# Designing an antibody Fv against a DUF1272 domain-containing protein

The target is a DUF1272 domain-containing protein, or possibly one domain of it. The binding site consists mostly of loops, including the C-terminal tail, with a short stretch of helix.

Target sequence: MLQLRPNCECCNRDLPNESLDARICTFECTFCSDCAESKLNNTCPNCRGELVRRPRRPAAALARNPASTERVFNPAGCTPA

Starting design: VH: EVKLEESGGGLVQPGGSMKLSCAASGFDIRRYYMDWVRQSPEKGLEWVAEIFGSKHGGAIHYAESVKGRFTVSRDDSKSSVYLQMNSLRAEDTGIYYCSGINRGYWGQGTLVTVSA VL: QVVLTQSPGIMSASPGEKVTITCSASSSVKIMYWFQQKPGTSPKLWIYSTSNLVSGVPARFRGSGSGTSYSLTISRMEAEDAATYYCQQDSSLPVTFGGGTKLEIK

This is the structural model for those sequences.
Amino acid sequence: MLQLRPNCECCNRDLPNESLDARICTFECTFCSDCAESKLNNTCPNCRGELVRRPRRPAAALARNPASTERVFNPAGCTPA
Amino acid sequence: EVKLEESGGGLVQPGGSMKLSCAASGFDIRRYYMDWVRQSPEKGLEWVAEIFGSKHGGAIHYAESVKGRFTVSRDDSKSSVYLQMNSLRAEDTGIYYCSGINRGYWGQGTLVTVSA
Amino acid sequence: QVVLTQSPGIMSASPGEKVTITCSASSSVKIMYWFQQKPGTSPKLWIYSTSNLVSGVPARFRGSGSGTSYSLTISRMEAEDAATYYCQQDSSLPVTFGGGTKLEIK
């Protein structure tokens, strides 16, 4: 089932299910639209695949299958320091 | 603090074998691809191999010059990546770096010298 | 395989001079990366995604380009910028590096 991760891996911004700003790769790495566009050229730094808009889960489905609470945040993975 | 530390280099005769290790700390190697890159005066920087994070399919790719002779492996429990080098040639001489997190972090390198 | 040809191979620049290093790809690539290397040290990622400076890289550096033509520019050369610069692509396998440009201070 699609994992709805709670945050952008680049900037740690919250990306709840209702957000229109979440972008994902085929392995569900999650970035906000600002980071995806300005820093990543819509290309996942982890698998080199495309980043696309994450679909939102309908409310009834969300109640049965809640979003992930596991935060993945490593700004080095998005903007190497 | 992200760190990468290569080890296992040294002197080896042509046709010999050697195994390099890359110990990673400060990040989860399951989530990031790792590379082996070598450097020599003759060829400059030369990509050798990559291994994608196990959470991202774990694909492994090799440079044509090493395919069939070199094998990359990983041990996620030790946060380590390895390069098994067989049938070594003089042309394989160089400093071998391990890199990770979109090649944003590199170890200090380990020297491999293939000489009779 | 995508061959990256850097020009010039070696150059010198005086303090304050504008420096341009080019990287030509044998076929189109989506993203170019740049590395800085000083003698006795590992390469450092310097510019990622064609134009983004790695944190801590001085603002005098700029990356630009698209397709087959990319460049690294230093608006005003400083002595600490003397190093070898490499371009790198991973849009197509195998991953390839340019041959390097050695930049010296006059």

Every binding outcome here is inferred from computed structures, and nothing is measured. H: and L: mark the binder's heavy and light chains, and target residues have no prefix. Numbering runs sequentially along each chain.

In the starting model, R48 forms salt bridges with H:E50 and L:D90 and lies against H:Y33 and H:F52. CDR-L2 reaches the helix at S38 and K39, while both chains meet the tail, from A76 to A81.

## H:Y33→D + H:F52→S + H:N102→W

Problem. Is the interaction with the target likely to be reinforced by H:Y33→D + H:F52→S + H:N102→W?

Solution. No, it is predicted to be severely undermined, and the starting design remains the running best. The mutant cannot be placed reliably on the target. Removing two aromatic rings from around R48 may be responsible, as may putting a bulky tryptophan near P45.

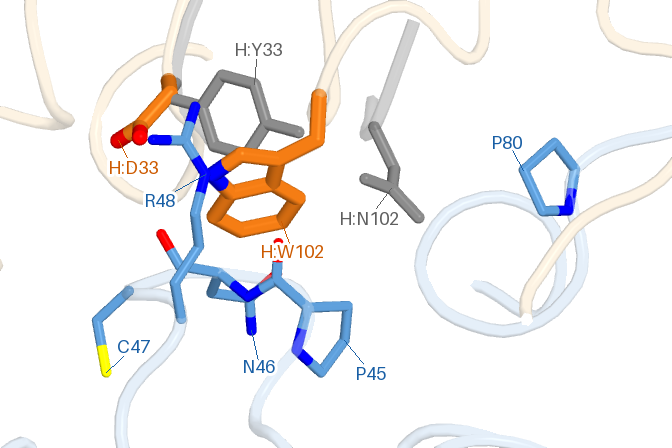
H:N102→W and H:Y33→D are overlaid on the earlier pose near P45, N46 and R48, with old side chains gray, new ones orange and target residues blue. These views use one predicted model apiece and draw its polar contacts as dashes; only those that persist from model to model count as bonds in the text.

## H:Y32→L + L:S49→F + L:D90→L

Problem. How does H:Y32→L + L:S49→F + L:D90→L look for binding?

Solution. Unremarkable, with predicted binding about unchanged, so the swaps are dropped. L:F49 trades serine's hydrogen bond to the K39 backbone for packing along K39, L40 and N41. L:L90 still touches R48 but cannot form the salt bridge, and H:L32 leaves G77. Gains and losses may cancel.

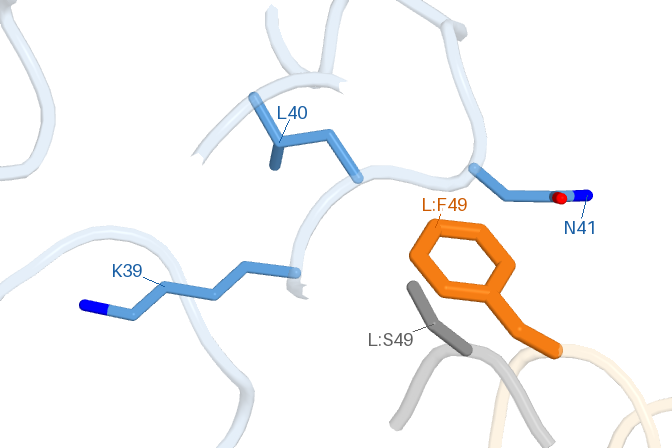
L:S49→F is shown beside K39, L40 and N41.

## H:Y32→H

Problem. Would the H:Y32→H mutant outcompete the running best for the target?

Solution. Yes, the prediction is that it would, and it becomes the running best. Tyrosine rests against G77, whereas the smaller, polar histidine ring hydrogen-bonds to N74, a plausible source of the gain. Elsewhere, L:V54 and the L:S55 backbone engage P80, while H:Y105 loosens from A76.

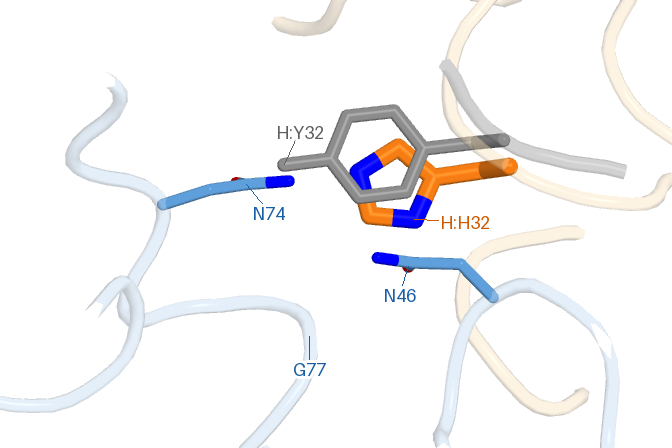
H:Y32→H is shown with N46, N74 and G77.

## H:Y105→V

Problem. How would you characterise the effect of H:Y105→V on binding?

Solution. Neutral: predicted binding is essentially unaltered, and the running best stands. The tyrosine only grazes A76, P80 and A81, and valine makes no lasting contact, so there is apparently little to lose.

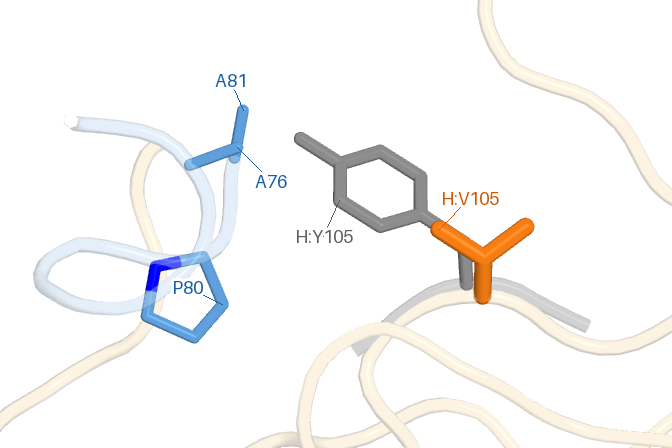
H:Y105→V is shown near A76, P80 and A81.

## H:I101→A + L:S49→Y + L:S55→A

Problem. Is the interaction likely to be reinforced by H:I101→A + L:S49→Y + L:S55→A?

Solution. No, it is expected to be greatly undermined, and the mutant is discarded. L:Y49 replaces the K39 hydrogen bond with packing along K39, L40 and N41, but the hold on the tail slackens. H:A101 only brushes A76, L:A55 lacks the backbone bond to P80, and H:N102 and L:V54 also lose tail contacts. That probably explains the drop, though no single swap can be blamed.

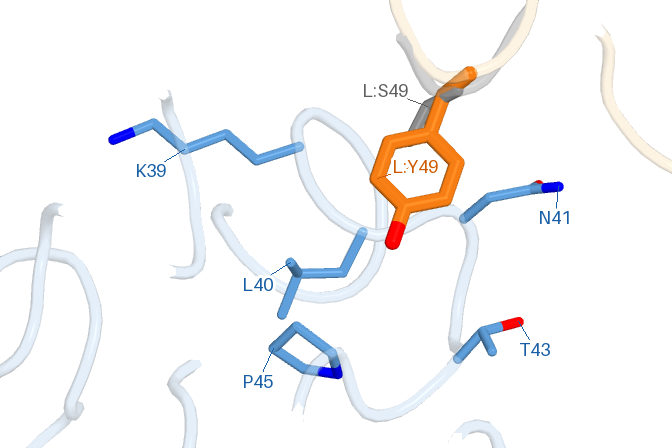
L:S49→Y is shown with K39, L40, N41 and T43.

## L:S55→A

Problem. How does L:S55→A alone look for binding?

Solution. Unremarkable, with modelled binding much the same, so serine stays. Alanine preserves both the packing against A81 and the hydrogen bond to P80, which joins two backbones and needs no hydroxyl. By itself, this swap does not reproduce the previous loss.

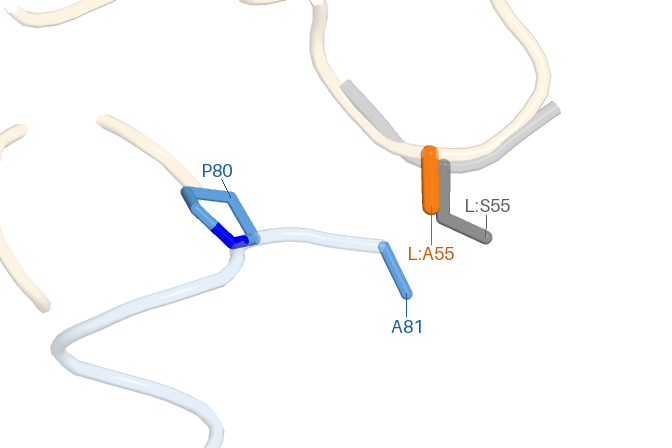
L:S55→A is shown beside P80 and A81.

## H:I101→A + L:Y48→F + L:S49→Y

Problem. Would the H:I101→A + L:Y48→F + L:S49→Y mutant outcompete the running best?

Solution. Yes, it is predicted to, and all three swaps are carried forward. L:Y49 again exchanges serine's hydrogen bond for a broad contact with K39, L40 and N41. This time H:A101 stays against A76, L:F48 keeps the ring contact with P80, and H:H32 gains packing with N74 and A76, although L:S55 loses its P80 bond.

The larger side chain at L:49 may pay off only while the tail stays seated. The contacts do not explain why the two shared swaps fare so differently with L:Y48→F than with L:S55→A.

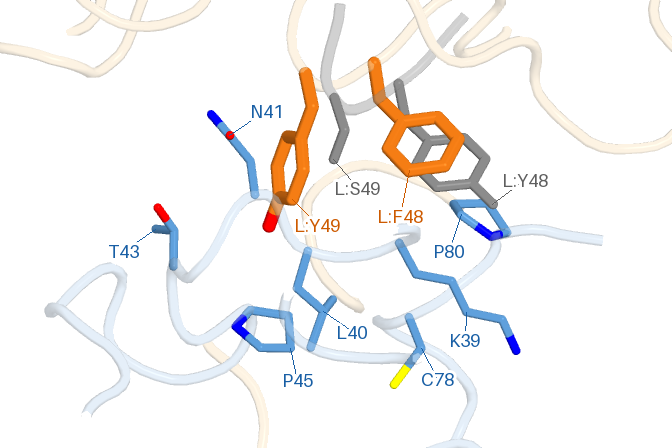
L:S49→Y and L:Y48→F are shown with K39, L40, N41 and P80.

## H:Y105→V + L:V54→A

Problem. How would you characterise the effect of H:Y105→V + L:V54→A on binding?

Solution. Favourable: predicted binding improves, making this the running best. H:V105 gives up tyrosine's contacts with A76, P80 and A81, and L:A54 only skims P80, where valine packs. In return, L:N52 and the L:Y49 backbone hydrogen-bond to N41, and L:S55 regains its P80 bond. Smaller side chains may let CDR-L2 settle. H:Y105→V is neutral alone, but in an earlier background, so neither swap earns sole credit.

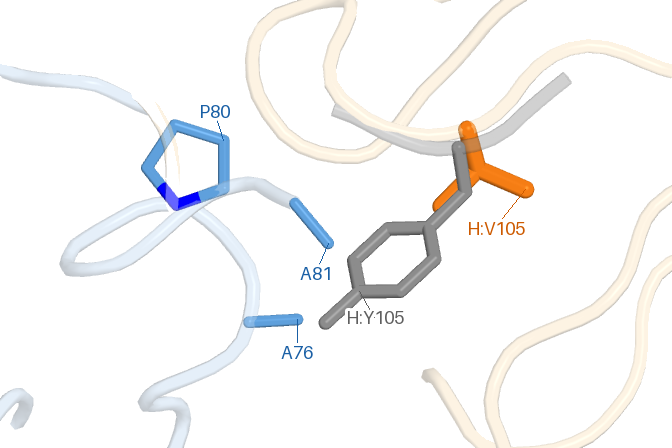
H:Y105→V is shown with A76, P80 and A81.

## L:F48→Y

Problem. Is the interaction likely to be reinforced by L:F48→Y?

Solution. No, the prediction leaves it about as it is, and phenylalanine stays. Both rings lie against P80, and tyrosine adds hydrogen bonds to the K39 and C78 backbones. These may only repay the cost of stripping water from the hydroxyl.

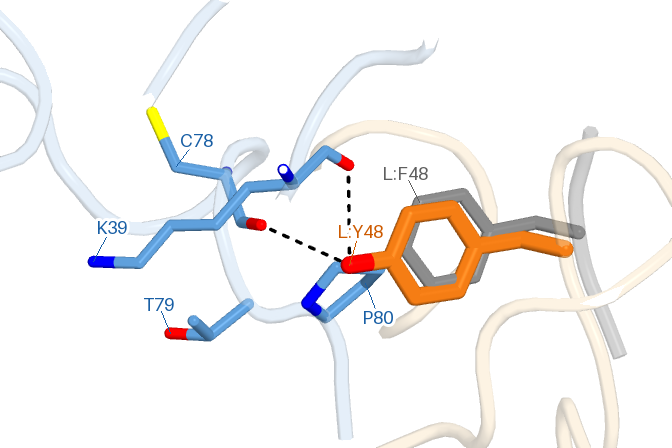
L:F48→Y is shown among K39, C78, T79 and P80.

## H:A101→V + L:F48→Y + L:Y49→S

Problem. How does H:A101→V + L:F48→Y + L:Y49→S look for binding?

Solution. Poor; predicted binding deteriorates sharply, and the running best is retained. H:V101 still meets A76, and L:Y48, neutral alone, adds tail contacts. L:S49 bonds to the K39 backbone but cannot cover L40, N41 and T43 as tyrosine does. The missing ring is a likely cause, though valine could contribute, and H:H32 and H:N102 also lose contacts.

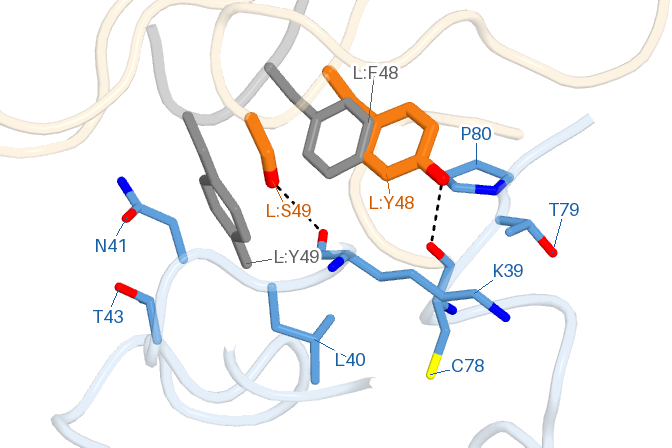
L:Y49→S and L:F48→Y are shown with K39, L40, N41, C78 and P80.

## H:F52→Y + L:Y33→T + L:S55→H

Problem. Would the H:F52→Y + L:Y33→T + L:S55→H mutant outcompete the running best?

Solution. No, it is expected to lose heavily and is set aside. H:Y52 still touches C47 but hydrogen-bonds to R48 instead of packing against it. L:T33 loses tyrosine's slight contact with R48, while L:H55 keeps serine's tail contacts. Disturbed packing around R48 is a reasonable suspect, along with the loss of CDR-L2's hydrogen bonds to N41.

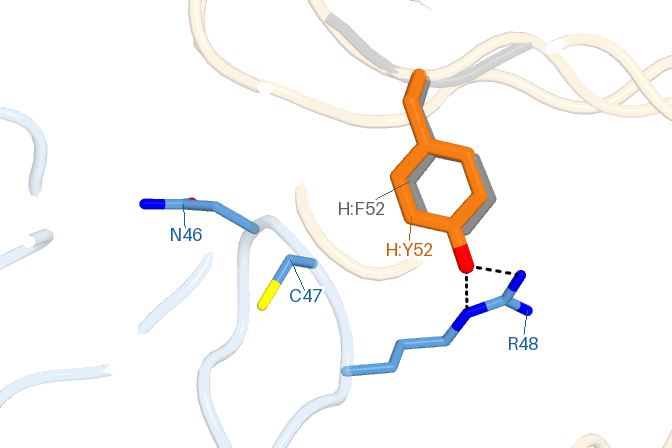
H:F52→Y is shown beside N46, C47 and R48.

## H:F52→W

Problem. How would you characterise the effect of H:F52→W on binding?

Solution. Unfavourable: computed binding suffers badly, so phenylalanine stays. Tryptophan keeps the C47 contact but loses R48, and L:N52 loses its bond to N41. Arginine's flat, charged end often sits well against an aromatic ring, but here the fit seems to depend on the ring's size and shape.

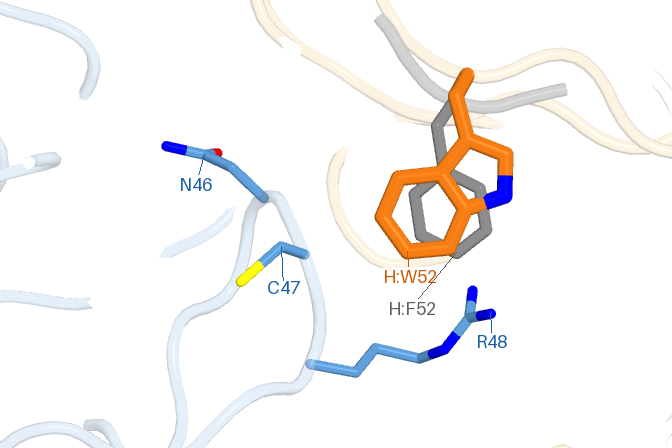
H:F52→W is shown beside N46, C47 and R48.

## L:S51→A + L:S55→Q

Problem. Is the interaction likely to be reinforced by L:S51→A + L:S55→Q?

Solution. No, it is predicted to stay much as it is, and neither swap is kept. L:A51 gives up only a glancing contact with N41, and the L:Y49 backbone bond to N41 disappears at little apparent cost. L:Q55 holds P80 and A81 as serine does, again suggesting that this position works mainly through its backbone.

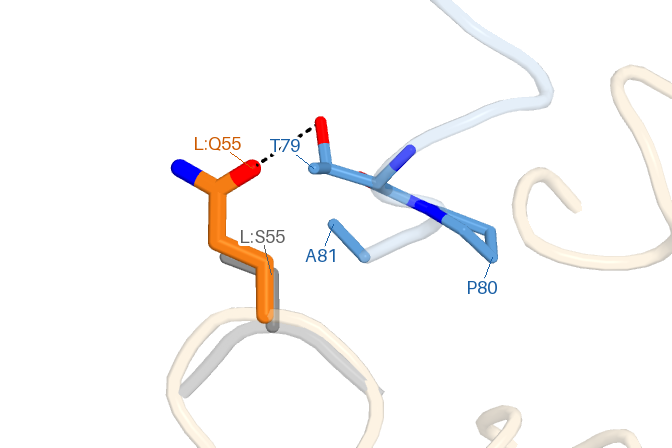
L:S55→Q is shown with T79, P80 and A81.

## H:Y33→L + H:G104→T + L:Y49→V

Problem. How does H:Y33→L + H:G104→T + L:Y49→V look for binding?

Solution. Poor; modelled binding deteriorates steeply, and the swaps are dropped. H:L33 loses tyrosine's packing against N46 and R48, and L:V49 reaches N41 but no longer L40 or T43. Where glycine hardly meets the tail, H:T104 bonds to the A76 backbone, yet H:N102 lets go of P45 and G77. Any of the three swaps could contribute.

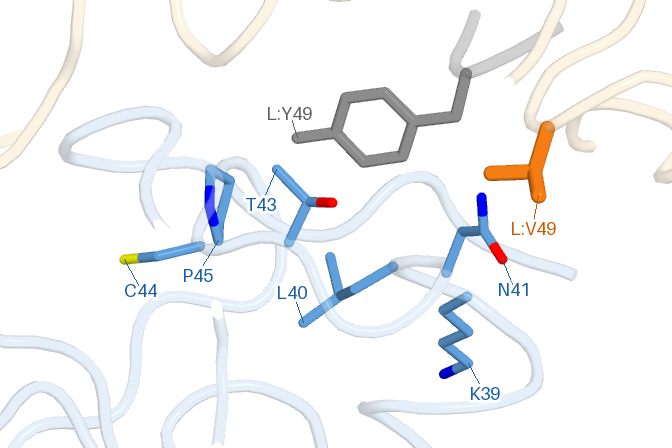
L:Y49→V is shown with L40, N41 and T43.

## H:Y33→L + H:G104→K

Problem. Would the H:Y33→L + H:G104→K mutant outcompete the running best?

Solution. No, it is predicted to lose by a wide margin and is not kept. No trustworthy bound arrangement emerges, so the new contacts are unknown. Leucine removes the ring beside N46 and R48, and a long, charged lysine may crowd or distort CDR-H3 where glycine fits.

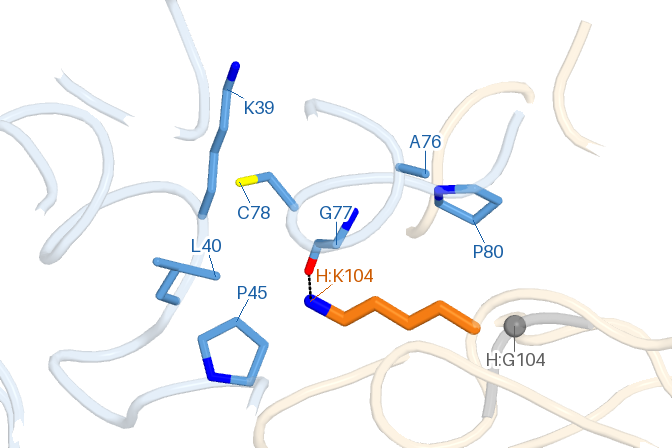
H:G104→K is shown with P45, A76, G77 and P80.

## H:R31→S + L:Y49→S

Problem. How would you characterise the effect of H:R31→S + L:Y49→S on binding?

Solution. Unfavourable: predicted binding suffers greatly, and the running best stands. H:S31 avoids arginine's closeness to the positive R5 but forfeits the E70 salt bridge and V72 packing. L:S49 returns to the K39 backbone, leaving L40, N41 and T43, and L:N52 shifts its bonding from K39 and N41 to S38. Both swaps plausibly carry a cost.

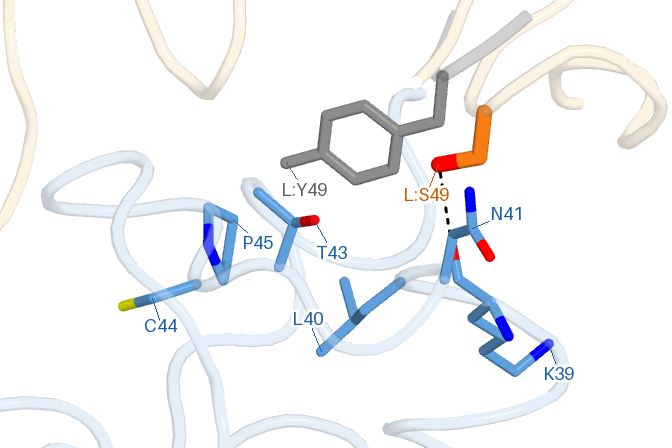
L:Y49→S is shown with K39, L40, N41 and T43.

## The final design

The best design overall carries H:Y32→H + H:I101→A + H:Y105→V + L:Y48→F + L:S49→Y + L:V54→A. It is predicted to bind far better than the start, and its interface is modelled with confidence.

Final sequence: VH: EVKLEESGGGLVQPGGSMKLSCAASGFDIRRHYMDWVRQSPEKGLEWVAEIFGSKHGGAIHYAESVKGRFTVSRDDSKSSVYLQMNSLRAEDTGIYYCSGANRGVWGQGTLVTVSA VL: QVVLTQSPGIMSASPGEKVTITCSASSSVKIMYWFQQKPGTSPKLWIFYTSNLASGVPARFRGSGSGTSYSLTISRMEAEDAATYYCQQDSSLPVTFGGGTKLEIK

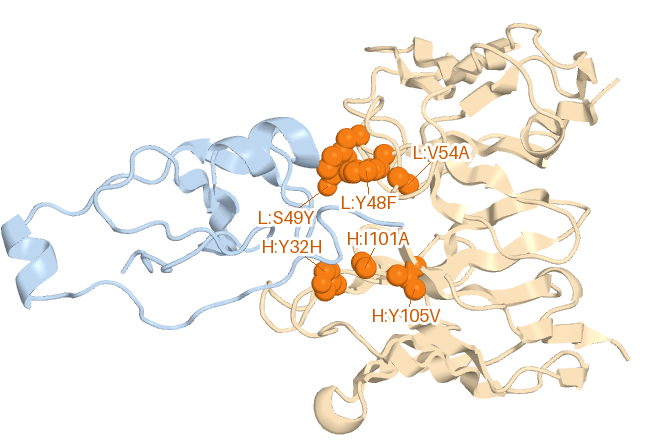
The final complex is shown with the target pale blue, the binder pale orange and side chains that differ from the start as orange spheres.

## What this target wants from a binder

The predictions favour surrounding R48 with the rings of H:Y33 and H:F52. The acidic H:E50 and L:D90 pair with it, and H:R31 pairs with E70, although no mutant isolates these salt bridges. The predictions also favour histidine at H:32 for bonding to N74, and tyrosine at L:49 for covering L40, N41 and T43, the latter judged only in combinations.

Along the tail, the favoured model has H:N102 bonding to G77, the L:55 backbone bonding to P80, and a ring at L:48, where phenylalanine and tyrosine fare alike. Smaller side chains at H:101, H:105 and L:54 suit this arrangement in the combinations kept.

The predictions argue against tryptophan at H:52, and against combinations that remove the rings at H:33 or L:49, replace H:G104 or loosen the tail. An extra hydrogen bond does not by itself promise better predicted binding, especially when it comes at the expense of packing.